Designing a minibinder against a YCII-related domain

The target is a YCII-related domain-containing protein, and the sequence used here may represent just one domain of it. Its binding site is a largely helical surface flanked by loops.

Target sequence: MKFLILIYGNPEGRELWNQLSEEQRRESMAGYTELESALSATGELLANESLDDPGLTKQVLVRDGKAVTTDGPFAEIKEQLAGFYLVECDTVERATEIVTQIPEAAFSIVEIRPVRDLSFLR

The starting design is a helical minibinder of 90 residues: SEEDKIVEEFFDKVMELASSGEFSAKKFAREAKKFLSNPKVREMAKDYVKNVSPLLLKLAAKALREEDRRLFAIVMHFLRIPVRAEMKKR

The site offers hydrophobic side chains at Leu16, Trp17 and Leu20, acidic ones at Glu12, Glu15, Glu23 and Glu27, and an aromatic ring on a loop at Phe107. The binder meets it mainly with its fourth and fifth helices. Every structure and outcome here comes from computational prediction, and none from a binding experiment. Each trial alters the best design so far, called the reference, and is compared with it.

Trial 1 makes L71F in the starting design and is predicted to weaken binding greatly. The binder's Leu71, in the fifth helix, rests against target Glu12. With phenylalanine there, no reliable complex emerges, so its contacts are unknown. The larger, rigid ring may not fit where leucine does.

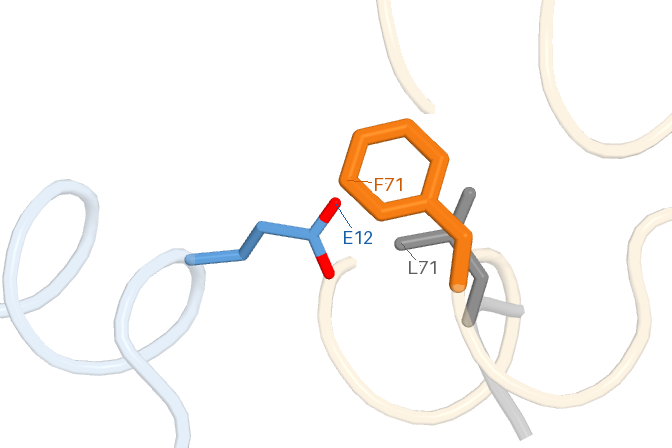
L71F beside target Glu12, with the old side chain in gray, the new one in orange and the target in blue. Here and below, any dashes link polar atoms that lie close in one sampled model; the text counts only contacts that most of the models share.

Trial 2 combines F78N and R84K, and predicted affinity decreases sharply. The binder's Phe78 covers target Gly13, Leu16, Trp17 and Leu20, while its Arg84 lies against target Glu27. The variant cannot be placed with confidence. A small, polar asparagine would cover that hydrophobic patch poorly, though the effects of the two changes cannot be separated.

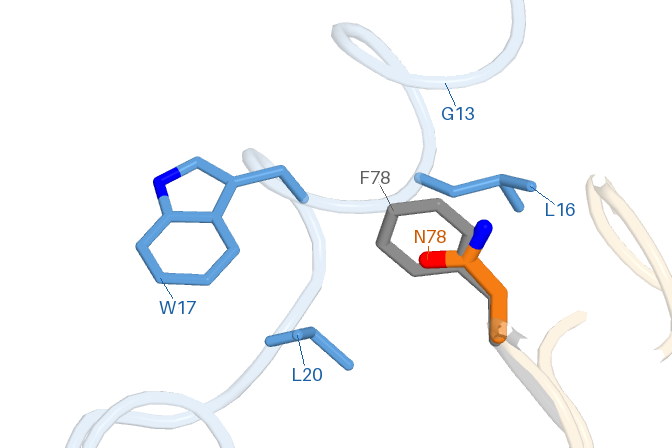
F78N with target Gly13, Leu16, Trp17 and Leu20.

Trial 3, L59F with A85G, gives a much poorer predicted binder. Leu59, in the binder's fourth helix, touches target Glu12 and Leu16, and Ala85, in the fifth, grazes target Gln24 and Glu27. The variant's position is uncertain. The ring could crowd the interface, glycine could loosen its helix, or both.

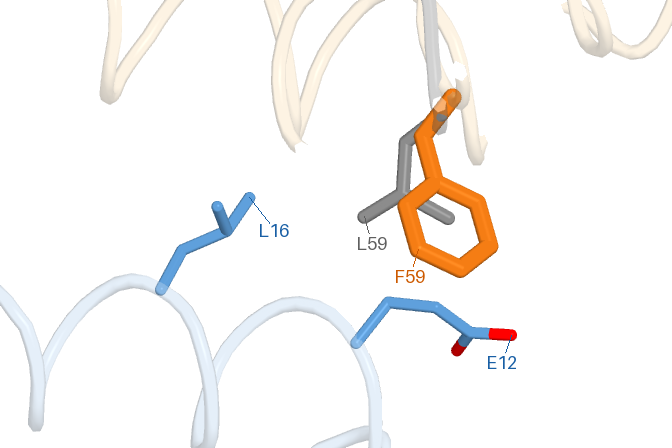
L59F overlaid on the reference pose, with target Glu12 and Leu16.

In trial 4, L55H is predicted to weaken binding. The binder's Leu55 spans target Glu15, Leu16 and Gln19 from the fourth helix, whereas histidine keeps only Gln19. The more polar ring is probably a poorer partner for Leu16, and a new contact between binder Arg70 and target Ile109 does not make up the difference.

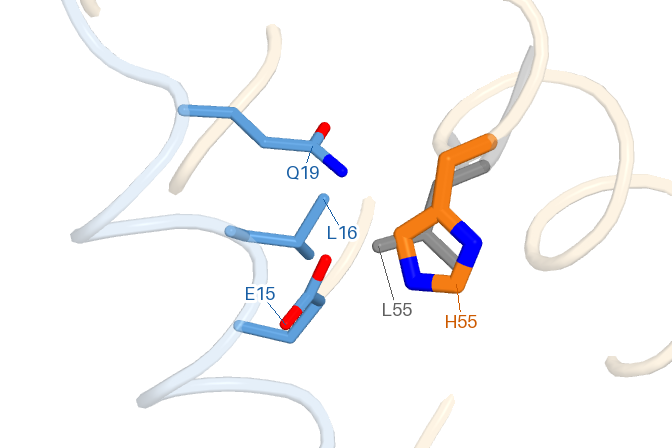
L55H with target Glu15, Leu16 and Gln19.

Trial 5 introduces S53E, which is predicted to be very harmful. Ser53, in a binder loop, forms a hydrogen bond with target Gln19, and the glutamate variant has no dependable pose. A longer, negatively charged side chain probably cannot reproduce the short reach of serine's hydroxyl.

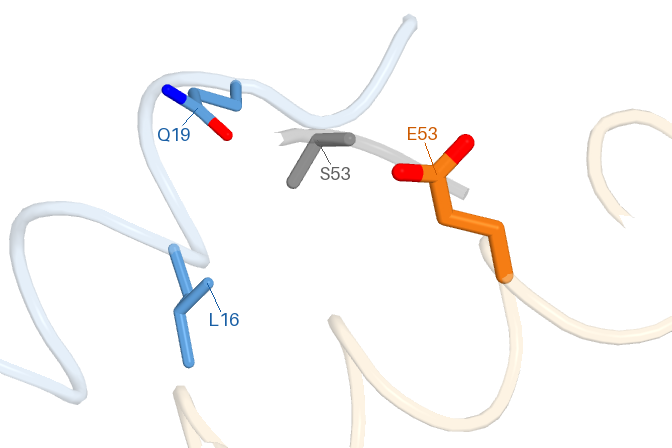
S53E overlaid on the reference pose, with target Leu16 and Gln19.

Trial 6, L59R, is expected to give a far weaker binder. Leucine's contacts with target Glu12 and Leu16 give way to an uncertain complex. Arginine might seem a natural partner for glutamate, but a neighbouring acid does not guarantee a salt bridge. This position may need leucine's shape and hydrophobic surface.

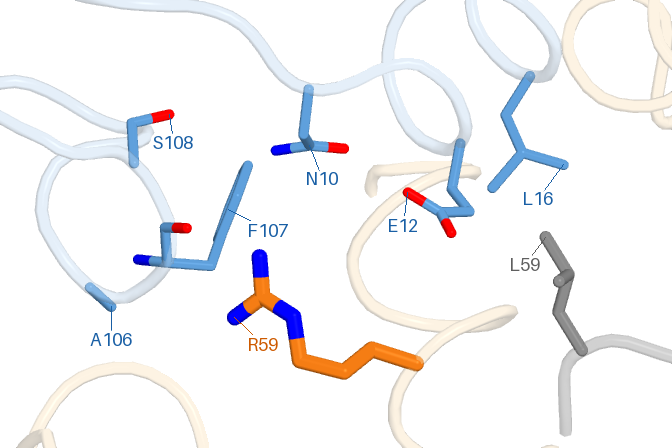
L59R overlaid on the reference pose, with target Asn10, Glu12, Leu16, Ala106, Phe107 and Ser108.

With K88R in trial 7, predicted affinity is essentially unchanged. Near the end of the binder's fifth helix, lysine and arginine both lie against target Glu27 and form a salt bridge with it. The positive charge seems to matter more than which group carries it. The reference keeps lysine.

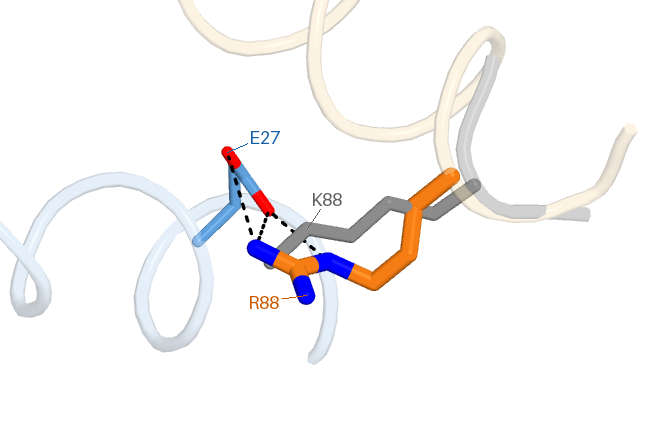
K88R beside target Glu27.

Trial 8 pairs L56Y with L71E and is predicted to weaken binding severely. Binder Leu56 contacts target Leu16, and binder Leu71 contacts target Glu12; the variant finds no convincing placement. Tyrosine adds bulk, and glutamate could repel Glu12, so either might be responsible.

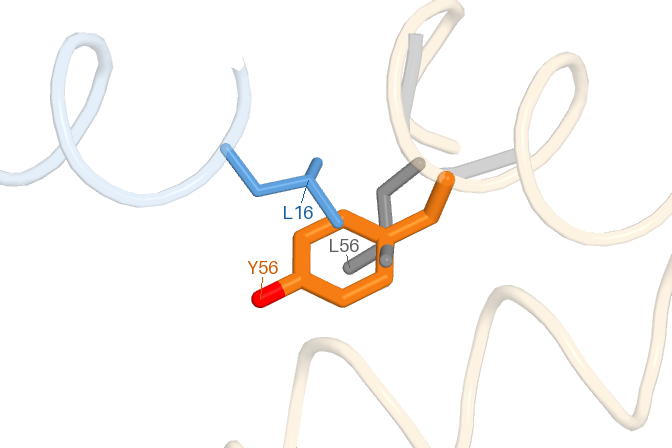
L56Y overlaid on the reference pose, with target Leu16.

Trial 9, L56T with F78I, yields a far poorer predicted binder. Both original side chains touch target Leu16, and both replacements are smaller and branch close to the backbone. They may leave the hydrophobic patch underfilled, but there is no trustworthy structure to confirm this or to divide the blame.

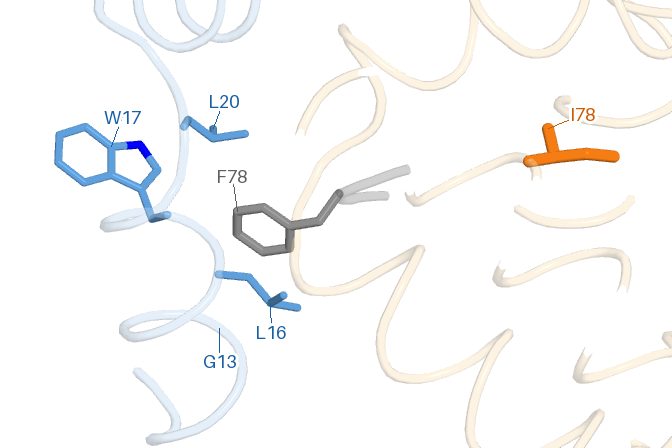
F78I overlaid on the reference pose, with target Gly13, Leu16, Trp17 and Leu20.

Trial 10 makes A85V, and predicted affinity increases. Where alanine only brushes target Gln24 and Glu27, valine sits against both and reaches Glu23. Its extra methyl groups plausibly fill a gap beside the carbon stems of these polar residues. A helical turn away, binder Ile81 trades contact with target Leu20 for Glu27. This variant becomes the reference.

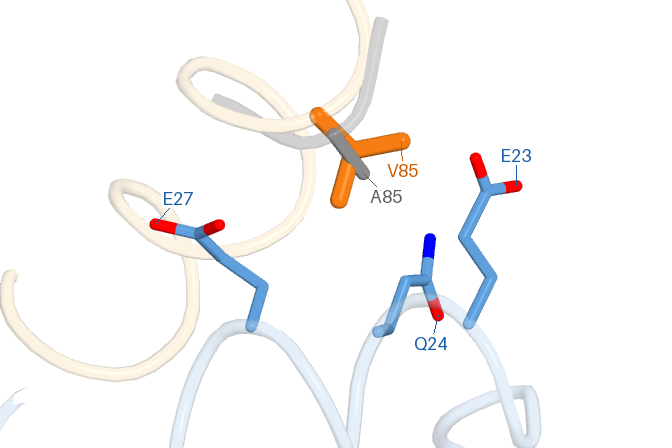
A85V with target Glu23, Gln24 and Glu27.

Trial 11 adds I74Q and R84K, a pair predicted to be very harmful. In the binder's fifth helix, Ile74 leans on target Phe107 and Arg84 on target Glu27. The variant has no well-defined pose. Glutamine puts a polar group beside an aromatic ring, while lysine keeps the charge but alters the shape; this trial cannot say which matters.

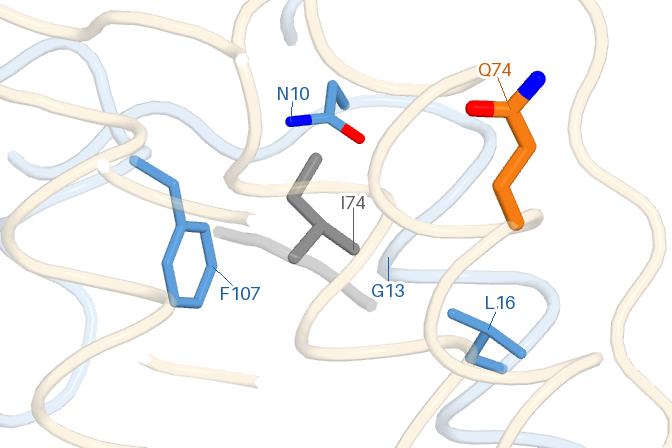
I74Q overlaid on the reference pose, with target Asn10, Gly13, Leu16 and Phe107.

In trial 12, K26E with H77Y is expected to make a much weaker binder. Lys26, in the binder's second helix, has no lasting target contact, while binder His77 lies against target Phe107. The new complex is too uncertain to read. The charge reversal could act indirectly through the binder's fold, or the larger ring could be awkward in this particular design.

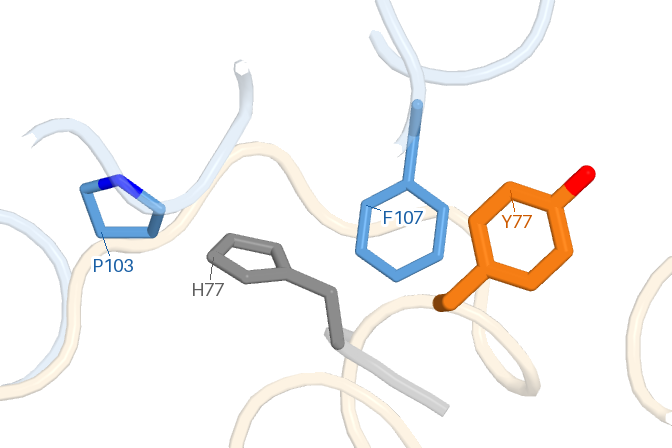
H77Y with target Pro103 and Phe107.

Trial 13 tests I74Q alone, and predicted affinity decreases steeply. Isoleucine's contact with target Phe107 again gives way to an unreliable pose, so the drop does not require R84K. In this reference, glutamine may be unable to settle where its amide would repay the loss of hydrophobic surface.

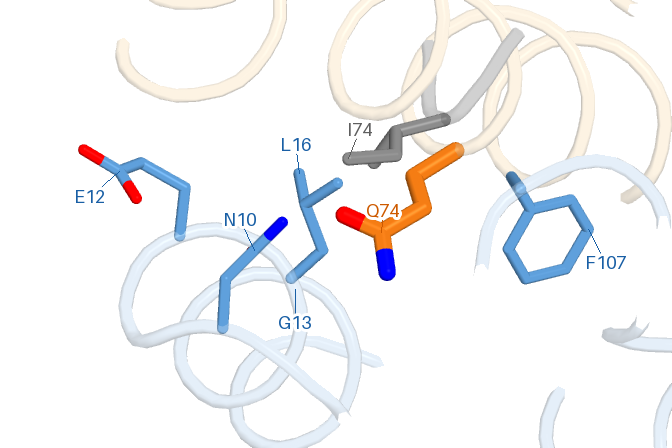
I74Q with target Asn10, Glu12, Gly13, Leu16 and Phe107.

Trial 14 combines L59V and L71E and is predicted to weaken binding greatly. Both binder leucines touch target Glu12, with Leu59 also reaching Leu16, and the variant cannot be positioned reliably. Valine may fall short of those neighbours and glutamate may bring like charges together, but neither change is tested alone.

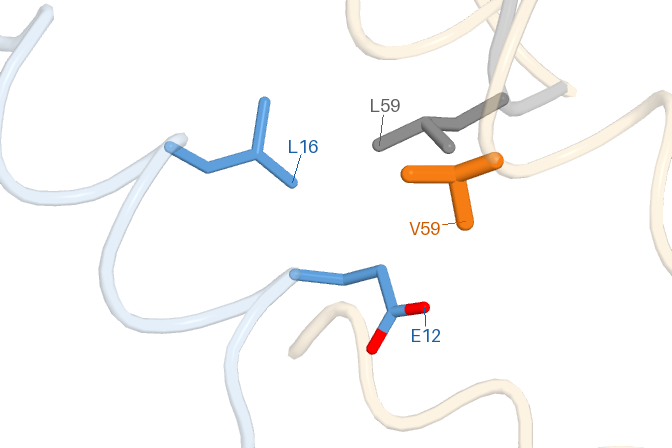
L59V overlaid on the reference pose, with target Glu12 and Leu16.

Trial 15 combines I74Q and P82A and is predicted to strengthen binding. Binder Gln74 keeps the contact with target Phe107 and adds a hydrogen bond to target Asn10. Binder Ala82, like the proline in the reference, only skims target Gln24. Elsewhere, binder Arg84 gains a salt bridge with target Glu27, and binder Phe78 loses touch with target Gly13.

This variant differs from that of trial 13 only by P82A. Proline lacks the backbone hydrogen needed for regular helical bonding, so replacing it may let the fifth helix adjust and bring glutamine to a partner. P82A is not tested alone, which leaves open whether glutamine itself adds anything. Both changes join A85V in the reference.

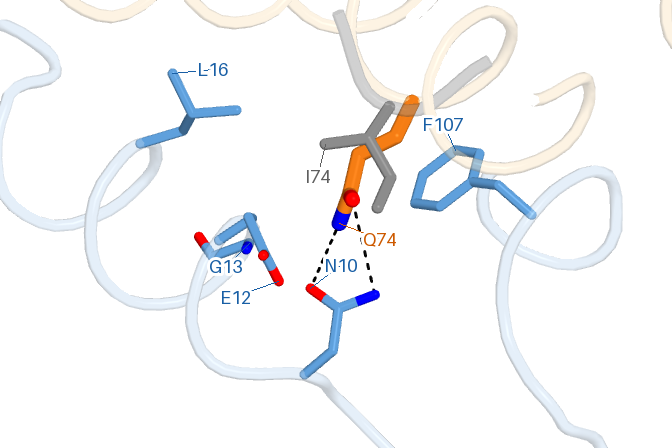
I74Q among target Asn10, Glu12, Gly13, Leu16 and Phe107.

Trial 16, A25S, is predicted to be harmless but brings no gain. Neither alanine nor serine makes steady contact with the target from this position in the binder's second helix, which probably explains why the added hydroxyl matters little. The change is not kept.

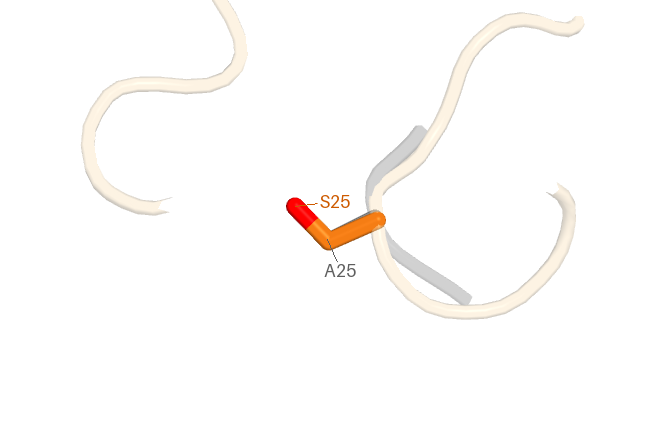
A25S, with no target residue near enough to draw.

Trial 17 pairs V7I with A25S, and predicted affinity stays about level. These positions, in the binder's first and second helices, lie off the interface before and after. The salt bridge from binder Arg84 to target Glu27 disappears without evident cost, and the reference stands.

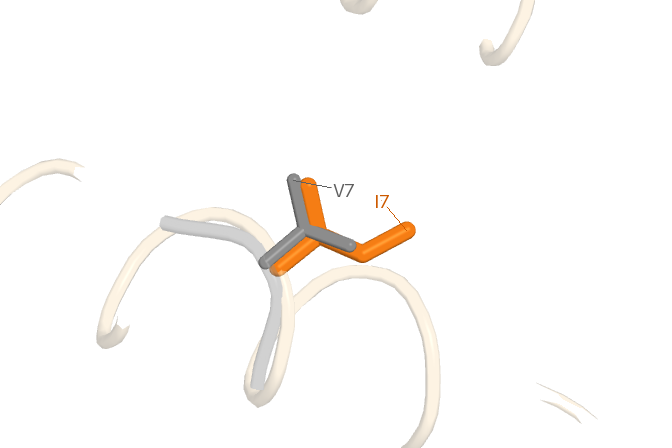
V7I, with no target residue close enough to show.

Trial 18, V7I with H77Y, is expected to bind about as well as the reference and is not adopted. Binder Ile7 stays off the interface, and Tyr77 contacts target Pro103 and Phe107 just as histidine does. Binder Arg70 gains a hydrogen bond to the backbone of target Ser108, while binder Arg84 loses its salt bridge. That tyrosine is tolerated here casts suspicion on K26E in trial 12, although the two trials start from different references.

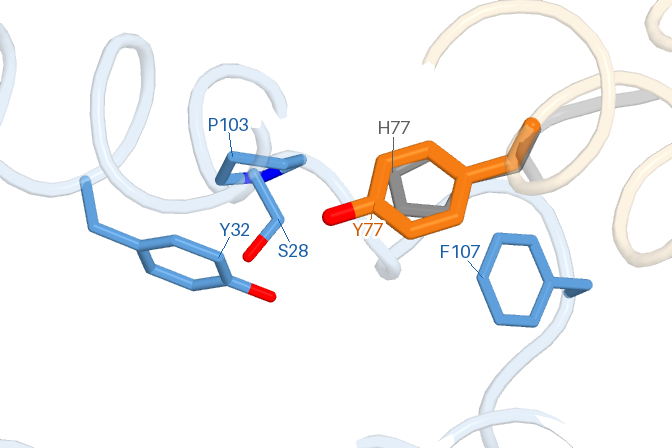
H77Y with target Ser28, Tyr32, Pro103 and Phe107.

The best design overall comes from trial 15 and carries I74Q, P82A and A85V. It is a far better predicted binder than the starting design, and its interface is modelled with confidence.

Final sequence: SEEDKIVEEFFDKVMELASSGEFSAKKFAREAKKFLSNPKVREMAKDYVKNVSPLLLKLAAKALREEDRRLFAQVMHFLRIAVRVEMKKR

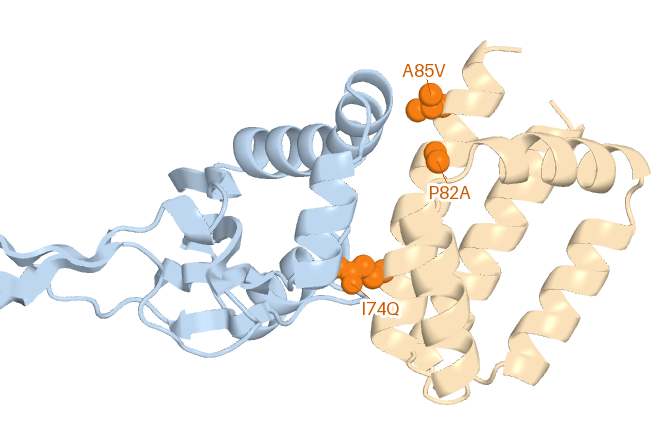
The final complex, with the target in pale blue, the binder in pale orange and the side chains from I74Q, P82A and A85V as orange spheres.

Against this target, the predictions favor a closely fitted hydrophobic centre. Binder Leu55, Leu56, Leu59 and Phe78 gather around target Leu16, with Phe78 extending to Trp17 and Leu20, and binder Leu71 rests on target Glu12. Binder Ala73, Gln74 and a ring at position 77, histidine or tyrosine in the final setting, meet target Phe107. Glutamine at 74 is favored only with alanine in place of proline at 82.

Around that centre, they favor a small hydrogen-bonding serine at binder position 53 for target Gln19, and branched hydrophobic side chains at 81 and 85 against target Gln24 and Glu27. Positive charges at binder positions 84, 88 and 89 face target Glu27 and Glu23, with lysine or arginine serving equally at 88.

The predictions argue against histidine at binder position 55, arginine at 59, phenylalanine at 71 and glutamate at 53. Replacing binder Leu56 or Phe78, resizing Leu59, or placing glutamate at 26 or 71 also looks risky, though that evidence comes only from paired changes.